Review of a minibinder against a Micrococcaceae cysteine hydrolase

The target was an isochorismatase family cysteine hydrolase from Micrococcaceae.

Target sequence: MNRLDAAKAAIVVVDIQNDFCHSDGYQGMRGKDVARVQAAVGRLEPFIQEARDLGVPVIFMQNLHDPQSDTEEWRARHLEPRDSQSCLPGTWGAEFYMLEPQPRDHVLPKARYSAFVNTGLEELLRSLGRSSVFFCGAATSICVETSLRDATCLDFLVTLVDDCCGDYSETAHNNTVCSVAGGFGAVTASRDVLEGFLVSASPVSAAG

Starting binder: GRSSSESEARARELARQFEEAQERLKELVEEDKASGGRSSSEARAEAEALRKELIRLIKALKAELAQ

Backbone model:
């Protein structure tokens, strides 16, 4: 089974939204260093465009604070209380950062760290016939890692596209890289992913 | 505007060029794996040029088939 078979591949872009990525968004205003996330988005944009050109589906996960899904446990998960919420529906913070979903792309809202929890992502991937999933986005150690771990447990082949993932600390990012390589899937740079897609692509299928 | 027959011929030629460039890229990728990732700078430059050419050919093929 070829993990880099473009015909079996899908790209999941996790939470590239102003509240997580922009200097004026929720994380930047809380004093997090968004520079690594912003640099990763700069590499992510051309990566997903080239993947689209090869017929690989691109799925954007959009974190939205859903009051109906909040539980007492979810609100209390942080040891220290937080006085505000990220990604409120209808706000600039919830909008995508520098990326624009195109008409053929998919957009799925999510309300938890994992891209699979109550989102329909597994069903979408199965309906598209995609068994090899490439994870990009932010934060590497939180929503990206949680989603990737769930994908492995759901019998997908998984790849962390490490230069297209960003975190607020280099150490947090590298911990995920080690964990993924140690038991969940592959860690591969975007250029090598595209190369694998290119060597596996059919010109008829990719053009279609 | 090309005619339908001319568009089909152009698309077939683009697919042939794609397959040719793809076969060369496969060779370079295999050689790089055999060397443990120690390909020469010339081999890496050729692979990069082939990746760009393959993308160009796919875009050209999409444009031809959309007519």
């Amino acid at each position: 089974m070829n993990r880099l078979d473009a015909a079996k591949a899908a790209i999941v872009v996790v939470d590239i939204q102003n509240d997580f990525c922009h200097s004026d968004g929720y994380q930047g205003m809380r004093g997090k260093d968004v520079a690594r996330v912003q640099a990763a988005v700069g590499r992510l944009e051309p990566f997903i465009q080239e993947a689209r050109d090869l017929g690989v589906p691109v799925i954007f996960m959009q974190n939205l604070h859903d009051p109906q899904s909040d539980t007492e446990e979810w609100r209390a998960r942080h040891l220290e209380p937080r006085d505000s919420q990220s990604c409120l529906p209808g706000t600039w913070g919830a909008e995508f950062y520098m990326l624009e979903p195109q008409p053929r792309d998919h957009v799925l809202p999510k309300a938890r760290y994992s891209a699979f929890v109550n989102t329909g992502l597994e069903e979408l991937l199965r309906s598209l016939g995609r068994s090899s999933v490439f994870f990009c986005g932010a934060a590497t150690s939180i929503c990206v890692e949680t989603s990737l771990r769930d994908a492995t447990c759901l019998d997908f082949l998984v790849t962390l596209v490490d230069d297209c993932c960003g975190d607020y600390s280099e150490t947090a990012h590298n911990n995920t890289v080690c964990s993924v390589a140690g038991g969940f899937g592959a860690v591969t740079a975007s250029r090598d992913v595209l190369e694998g897609f290119l060597v596996s692509a059919s010109p008829v299928s990719a053009a279609g | 505007g090309r005619s339908s027959s001319e568009s089909e011929a152009r698309a077939r030629e683009l697919a042939r060029q794609f397959e040719e460039a793809q076969e060369r890229l496969k060779e370079l990728v295999e050689e790089d794996k055999a060397s443990g990732g120690r390909s020469s700078s010339e081999a890496r430059a050729e692979a990069e040029a082939l990746r760009k050419e393959l993308i160009r050919l796919i875009k050209a093929l999409k444009a031809e088939l959309a007519q």

All structures and outcomes described here were computed by a model, and none was measured in an experiment.

Mutant 1. The change p.Phe18Arg replaced an aromatic side chain on the binder's first helix that lay against the target's Pro203. The predicted consequence was that binding worsened greatly. The model could no longer place the binder reliably. Aromatic faces stack well on proline rings, and a flexible, charged arginine was probably a poor substitute. The starting design remained the running best.

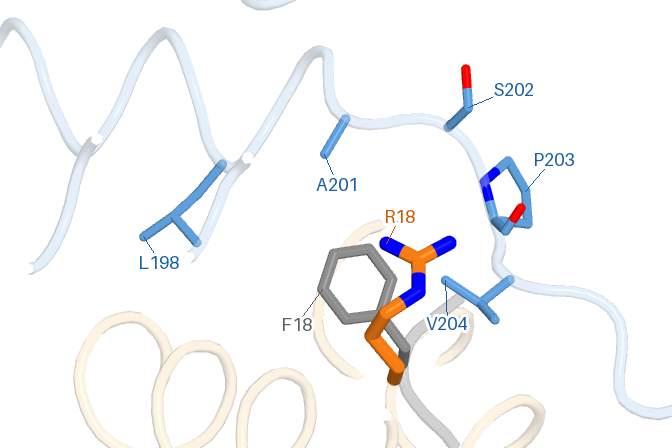
The p.Phe18Arg site with target Leu198 and Ala201 to Val204, showing the old side chain in gray, the new one in orange and target residues in blue. Here and below, any dashes link polar atoms that lie close in one sampled model; the text follows the consensus of the predictions, so the two can differ.

Mutant 2. In p.Phe18Asn/p.Lys62Arg, Phe18 was replaced along with Lys62, a second-helix residue that hydrogen-bonded to the backbone of target Asp53, touched Asp53 and Ala207, and lay near the like-charged Arg104. Against the running best, the predicted advantage went to the running best by a wide margin. No dependable docking emerged. Given mutant 1, losing the ring could have been enough, but the two changes were not separated.

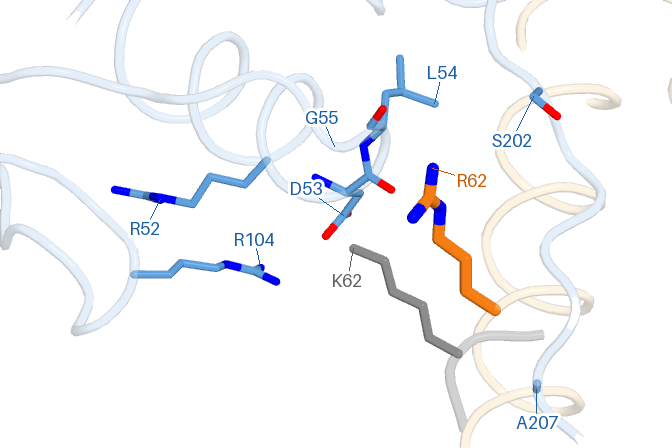
The p.Lys62Arg site with target Arg52 to Gly55, Arg104, Ser202 and Ala207.

Mutant 3. The change p.Ala47Gly removed a second-helix methyl group that only grazed target Glu195. Judged against the running best, the modelled hold was neither firmer nor looser. Gly47 made no lasting contact, and binder Arg51 traded its salt bridge to target Glu195 for one to Glu50. The methyl apparently contributed little, and Ala47 was kept.

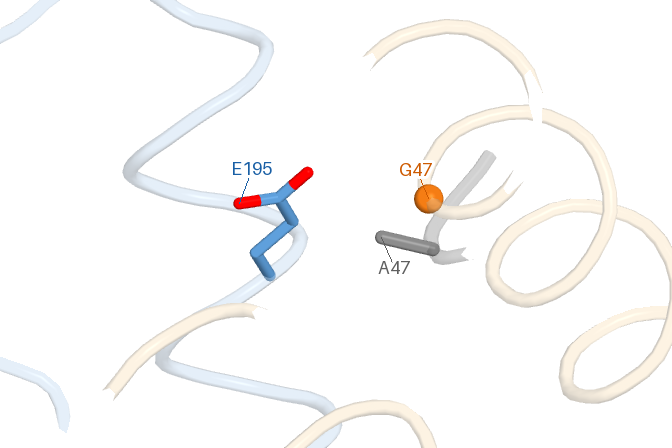
The p.Ala47Gly site beside target Glu195.

Mutant 4. The change p.Lys62His replaced the lysine that reached the target's Asp53 and Ala207. The resulting interface was predicted to bind about as before. His62 kept those contacts, added packing and a backbone hydrogen bond at target Ala206, and avoided the charge pairing with Arg104. However, binder Arg51 and Ile55 lost packing on target Arg191 and Leu54, respectively. Gains and losses may have cancelled, and Lys62 stayed.

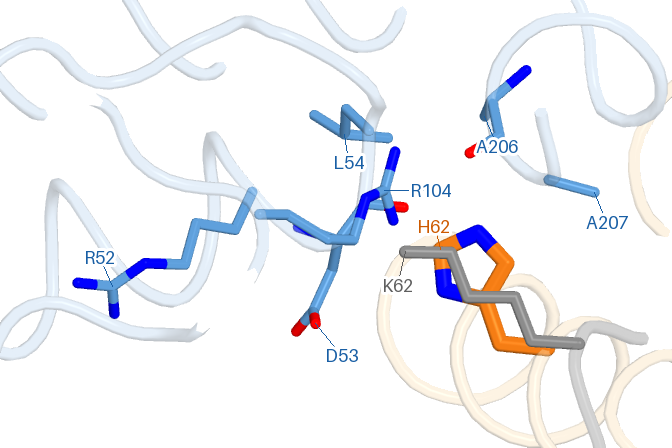
The p.Lys62His site with target Arg52 to Leu54, Arg104, Ala206 and Ala207.

Mutant 5. With p.Phe18Leu, the ring on target Pro203 gave way to a branched aliphatic side chain. In the prediction, this seemed to hurt binding badly. The binder's position was again uncertain, and the change was dropped. Since leucine fared poorly too, hydrophobicity alone was apparently insufficient, and the size or flat face of phenylalanine probably mattered.

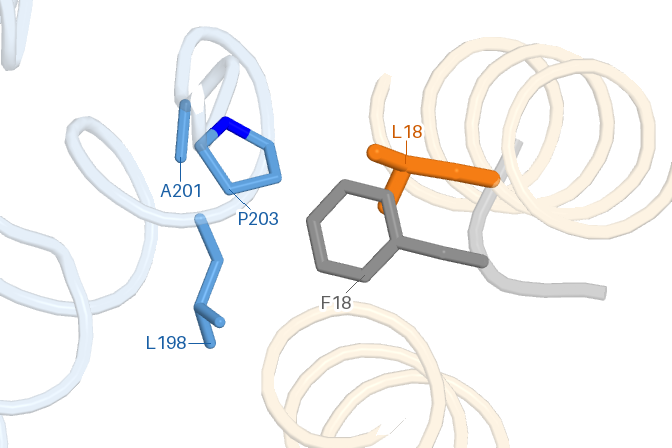
The p.Phe18Leu site with target Leu198, Ala201 and Pro203.

Mutant 6. The change p.Gln22Phe replaced a first-helix glutamine that rested on target Val199 and hydrogen-bonded to the backbone of Leu198, Val199 and Ala201. Predicted binding worsened sharply, and the change was discarded. No trustworthy arrangement of the complex was found. The amide had probably satisfied backbone groups exposed where the target's helix broke into a short loop, which a bulky phenyl ring could not do.

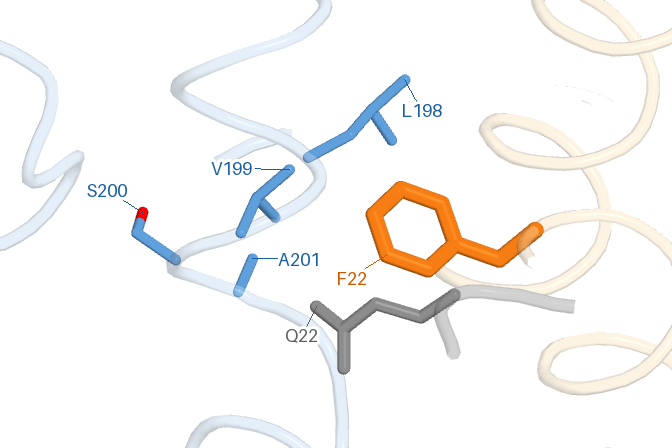
The p.Gln22Phe site with target Leu198 to Ala201.

Mutant 7. In p.Glu19Leu, a first-helix glutamate touching target Pro203 became nonpolar. The comparison of predicted binding plainly favored the running best, so Glu19 stayed. Leu19 still touched Pro203, while binder Arg51 lost its packing on target Glu195 and binder Lys62 its packing on Asp53. The local contacts did not explain the decline, though those distant losses could have reflected a small shift of the binder.

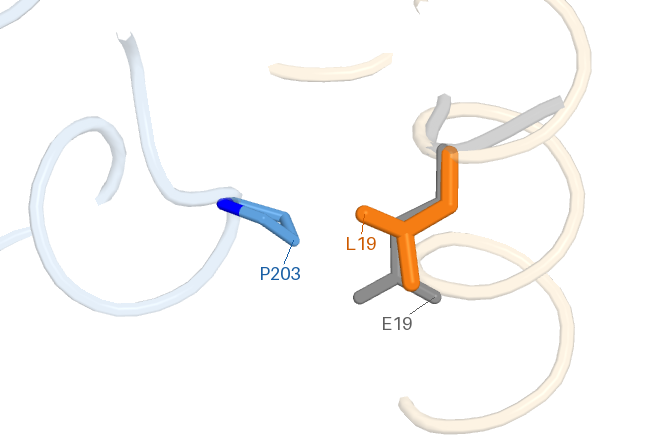
The p.Glu19Leu site beside target Pro203.

Mutant 8. The change p.Ala47Arg put a long, positive side chain where alanine had just brushed target Glu195. Relative to the running best, the predicted hold was firmer. Arg47 formed a salt bridge with Glu195, probably because it had both the reach and the charge that alanine and glycine lacked. This mutant became the running best.

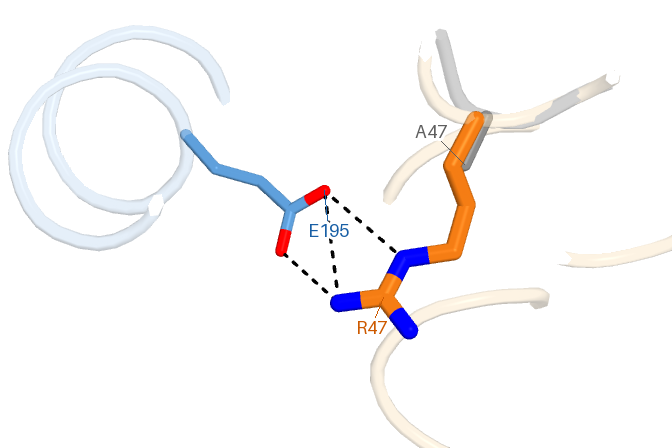
The p.Ala47Arg site beside target Glu195.

Mutant 9. The change p.Ala15Ile enlarged a first-helix residue that sat against target Pro203. This interface was predicted to bind better. Ile15 packed on target Val204 instead, and binder Ile58 gained contact with Ala206, although binder Glu19 and Lys62 lost packing on Pro203 and Asp53, respectively. The larger side chain probably reached nonpolar surface that alanine had left uncovered. Ile15 joined Arg47 in the running best.

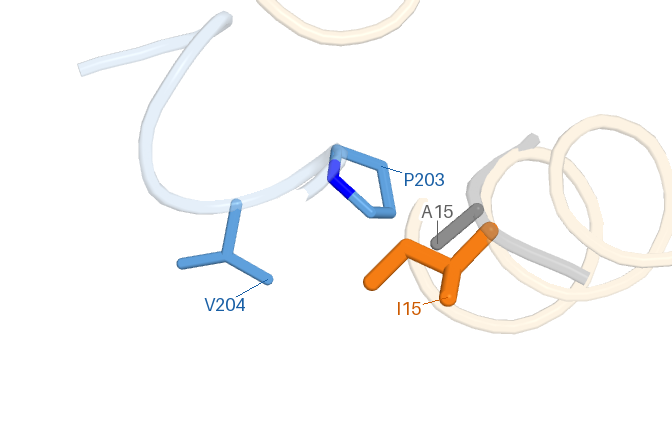
The p.Ala15Ile site with target Pro203 and Val204.

Mutant 10. With p.Lys26Arg, a first-helix lysine lying on target Val199 was exchanged for another long, positive residue. The change seemed not to matter for predicted binding and was not kept. Arg26 retained the packing and added a hydrogen bond to the Val199 backbone, but a salt bridge between binder Glu48 and target Arg191 disappeared. One may have offset the other.

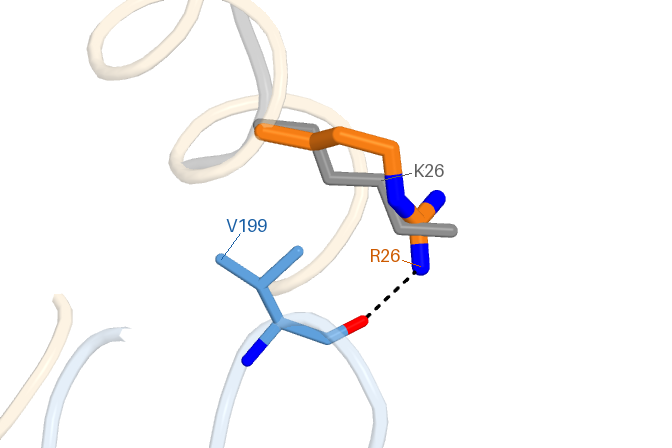
The p.Lys26Arg site beside target Val199.

Mutant 11. The pair p.Lys26Thr/p.Glu48Asp shortened both the lysine on target Val199 and the second-helix glutamate paired with target Arg191. Predicted binding improved. Thr26 still packed on Val199, and Asp48 kept the salt bridge despite lying near the like-charged Glu195. Binder Arg44 also formed a salt bridge with target Asp192 and packed on Arg191, despite their shared charge. A better-meshed charge network may have been responsible, but neither change could be credited alone. Both were carried forward.

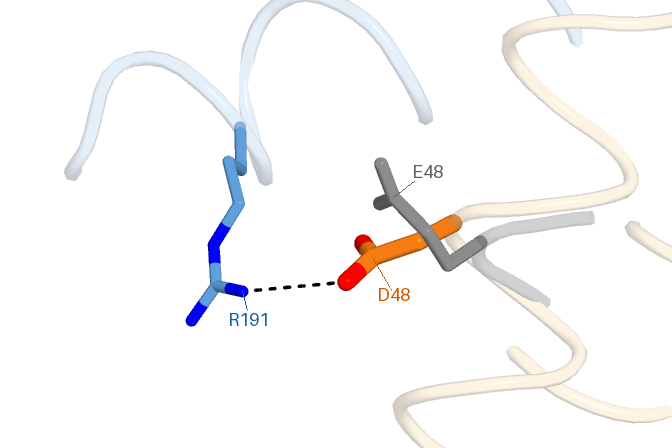
The p.Glu48Asp site beside target Arg191.

Mutant 12. The change p.Arg51Gln replaced a second-helix arginine that, in the running best, formed a salt bridge with target Glu50 and lay across Leu194 and Leu198. The predicted advantage lay heavily with the running best, and Arg51 stayed. The mutant could not be docked with confidence. Shorter and neutral, glutamine probably gave up both the ion pair and some cover of the leucines.

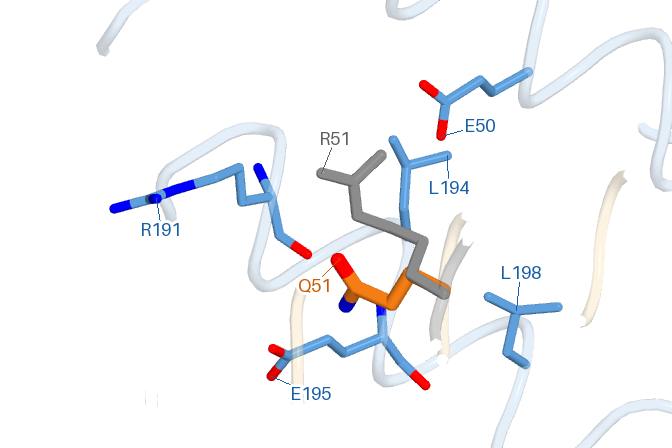
The p.Arg51Gln mutant laid onto the earlier design's pose, with target Glu50, Arg191, Leu194, Glu195 and Leu198.

Mutant 13. In p.Asp48Glu/p.Leu54Lys, the aspartate paired with target Arg191 reverted to glutamate, and the binder's second-helix Leu54, which rested on target Leu198, became lysine. The modelled hold was far looser than that of the running best, and both changes were dropped. No reliable placement remained. Glu48 had been tolerated earlier, so a charge against Leu198 was the likelier cause, though it was not tested alone.

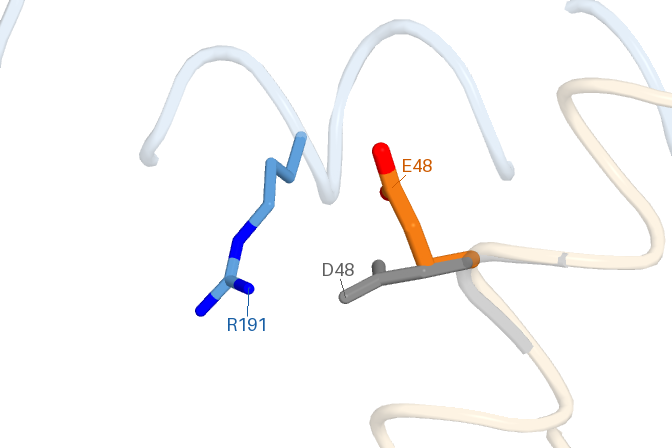
The p.Asp48Glu site, with the mutant laid onto the earlier design's pose, beside target Arg191.

Mutant 14. The change p.Leu65Tyr altered a residue near the end of the second helix that scarcely met target Ala207. The interface was expected to bind much the same. Tyr65 packed on Ala207, and binder Ile15 added contact with target Pro203. Extra packing at this edge apparently counted for little, and Leu65 was retained.

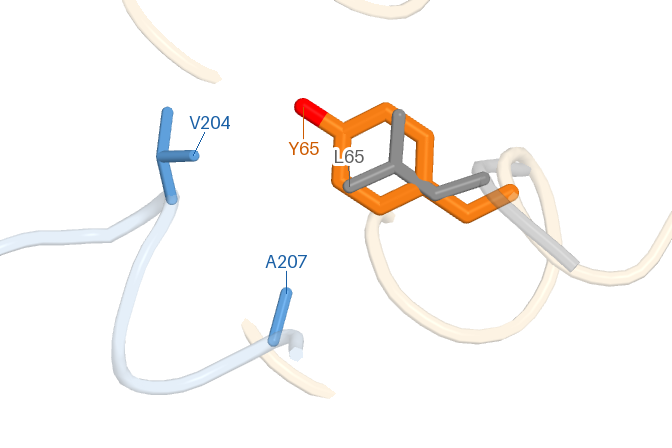
The p.Leu65Tyr site with target Val204 and Ala207.

Mutant 15. The change p.Arg47Glu reversed the charge of a residue that by then formed salt bridges with target Asp192 and Glu195 and packed on the latter. This seemed to hurt predicted binding severely, and Arg47 stayed. The model found no convincing bound arrangement. Neutral residues had been tolerated here, so repulsion from the acidic pair probably compounded the loss of the salt bridges.

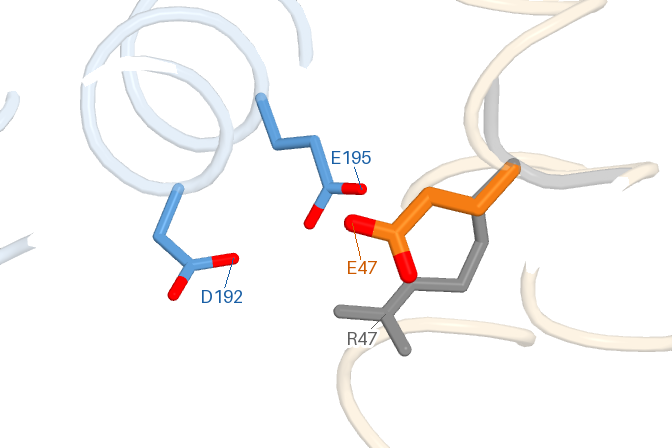
The p.Arg47Glu mutant laid onto the earlier design's pose, with target Asp192 and Glu195.

Mutant 16. The change p.Ile58Val trimmed a second-helix side chain that rested on target Ala206. Predicted binding held at about the same level. Val58 kept the contact, suggesting that either branched nonpolar residue could serve. The running best retained Ile58.

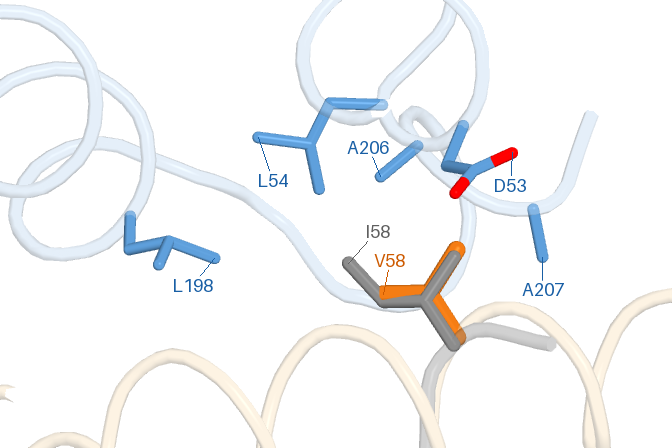
The p.Ile58Val site with target Asp53, Leu54, Leu198, Ala206 and Ala207.

The best design overall was mutant 11, which differed from the start by p.Ala15Ile/p.Lys26Thr/p.Ala47Arg/p.Glu48Asp. It was predicted to bind far better than the starting design, with a confidently modelled interface.

Final binder: GRSSSESEARARELIRQFEEAQERLTELVEEDKASGGRSSSEARAERDALRKELIRLIKALKAELAQ

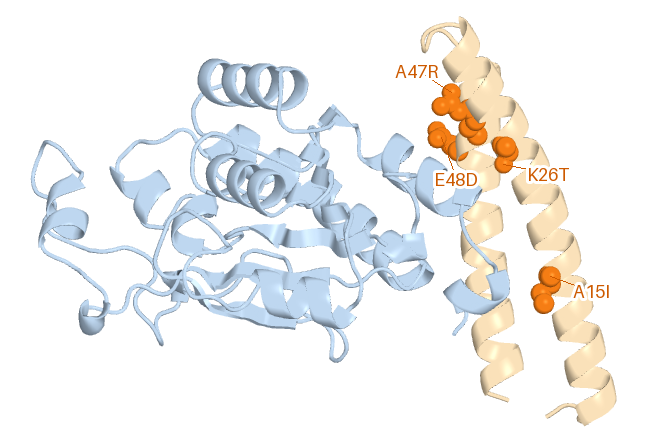
The whole final complex, with the target in pale blue, the binder in pale orange and the side chains that differ from the start as orange spheres.

The predictions favored a binder that covered the target's nonpolar stretch from Leu194 to Ala207 and matched the charges beside it. On the first helix, that meant an aromatic Phe18 on target Pro203, a larger hydrophobe such as Ile15 on Val204, and the amide of Gln22 against the backbone around Val199. On the second, it meant long, positive side chains: Arg47 facing target Asp192 and Glu195, and Arg51 reaching Glu50 across Leu194 and Leu198. Binder Arg44 and Asp48 completed the charge network at target Asp192 and Arg191, although Asp48 was favored only together with Thr26. Binder positions 26, 58, 62 and 65 tolerated the single substitutions tried, and added contacts there brought no predicted gain by themselves.

The predictions argued against removing the ring at binder position 18, placing leucine at 19, trading the amide at 22 for a ring, putting an acid at 47, or replacing Arg51 with a shorter, neutral residue. Less certainly, they also disfavored a charge at binder position 54, where leucine covered the target's Leu198.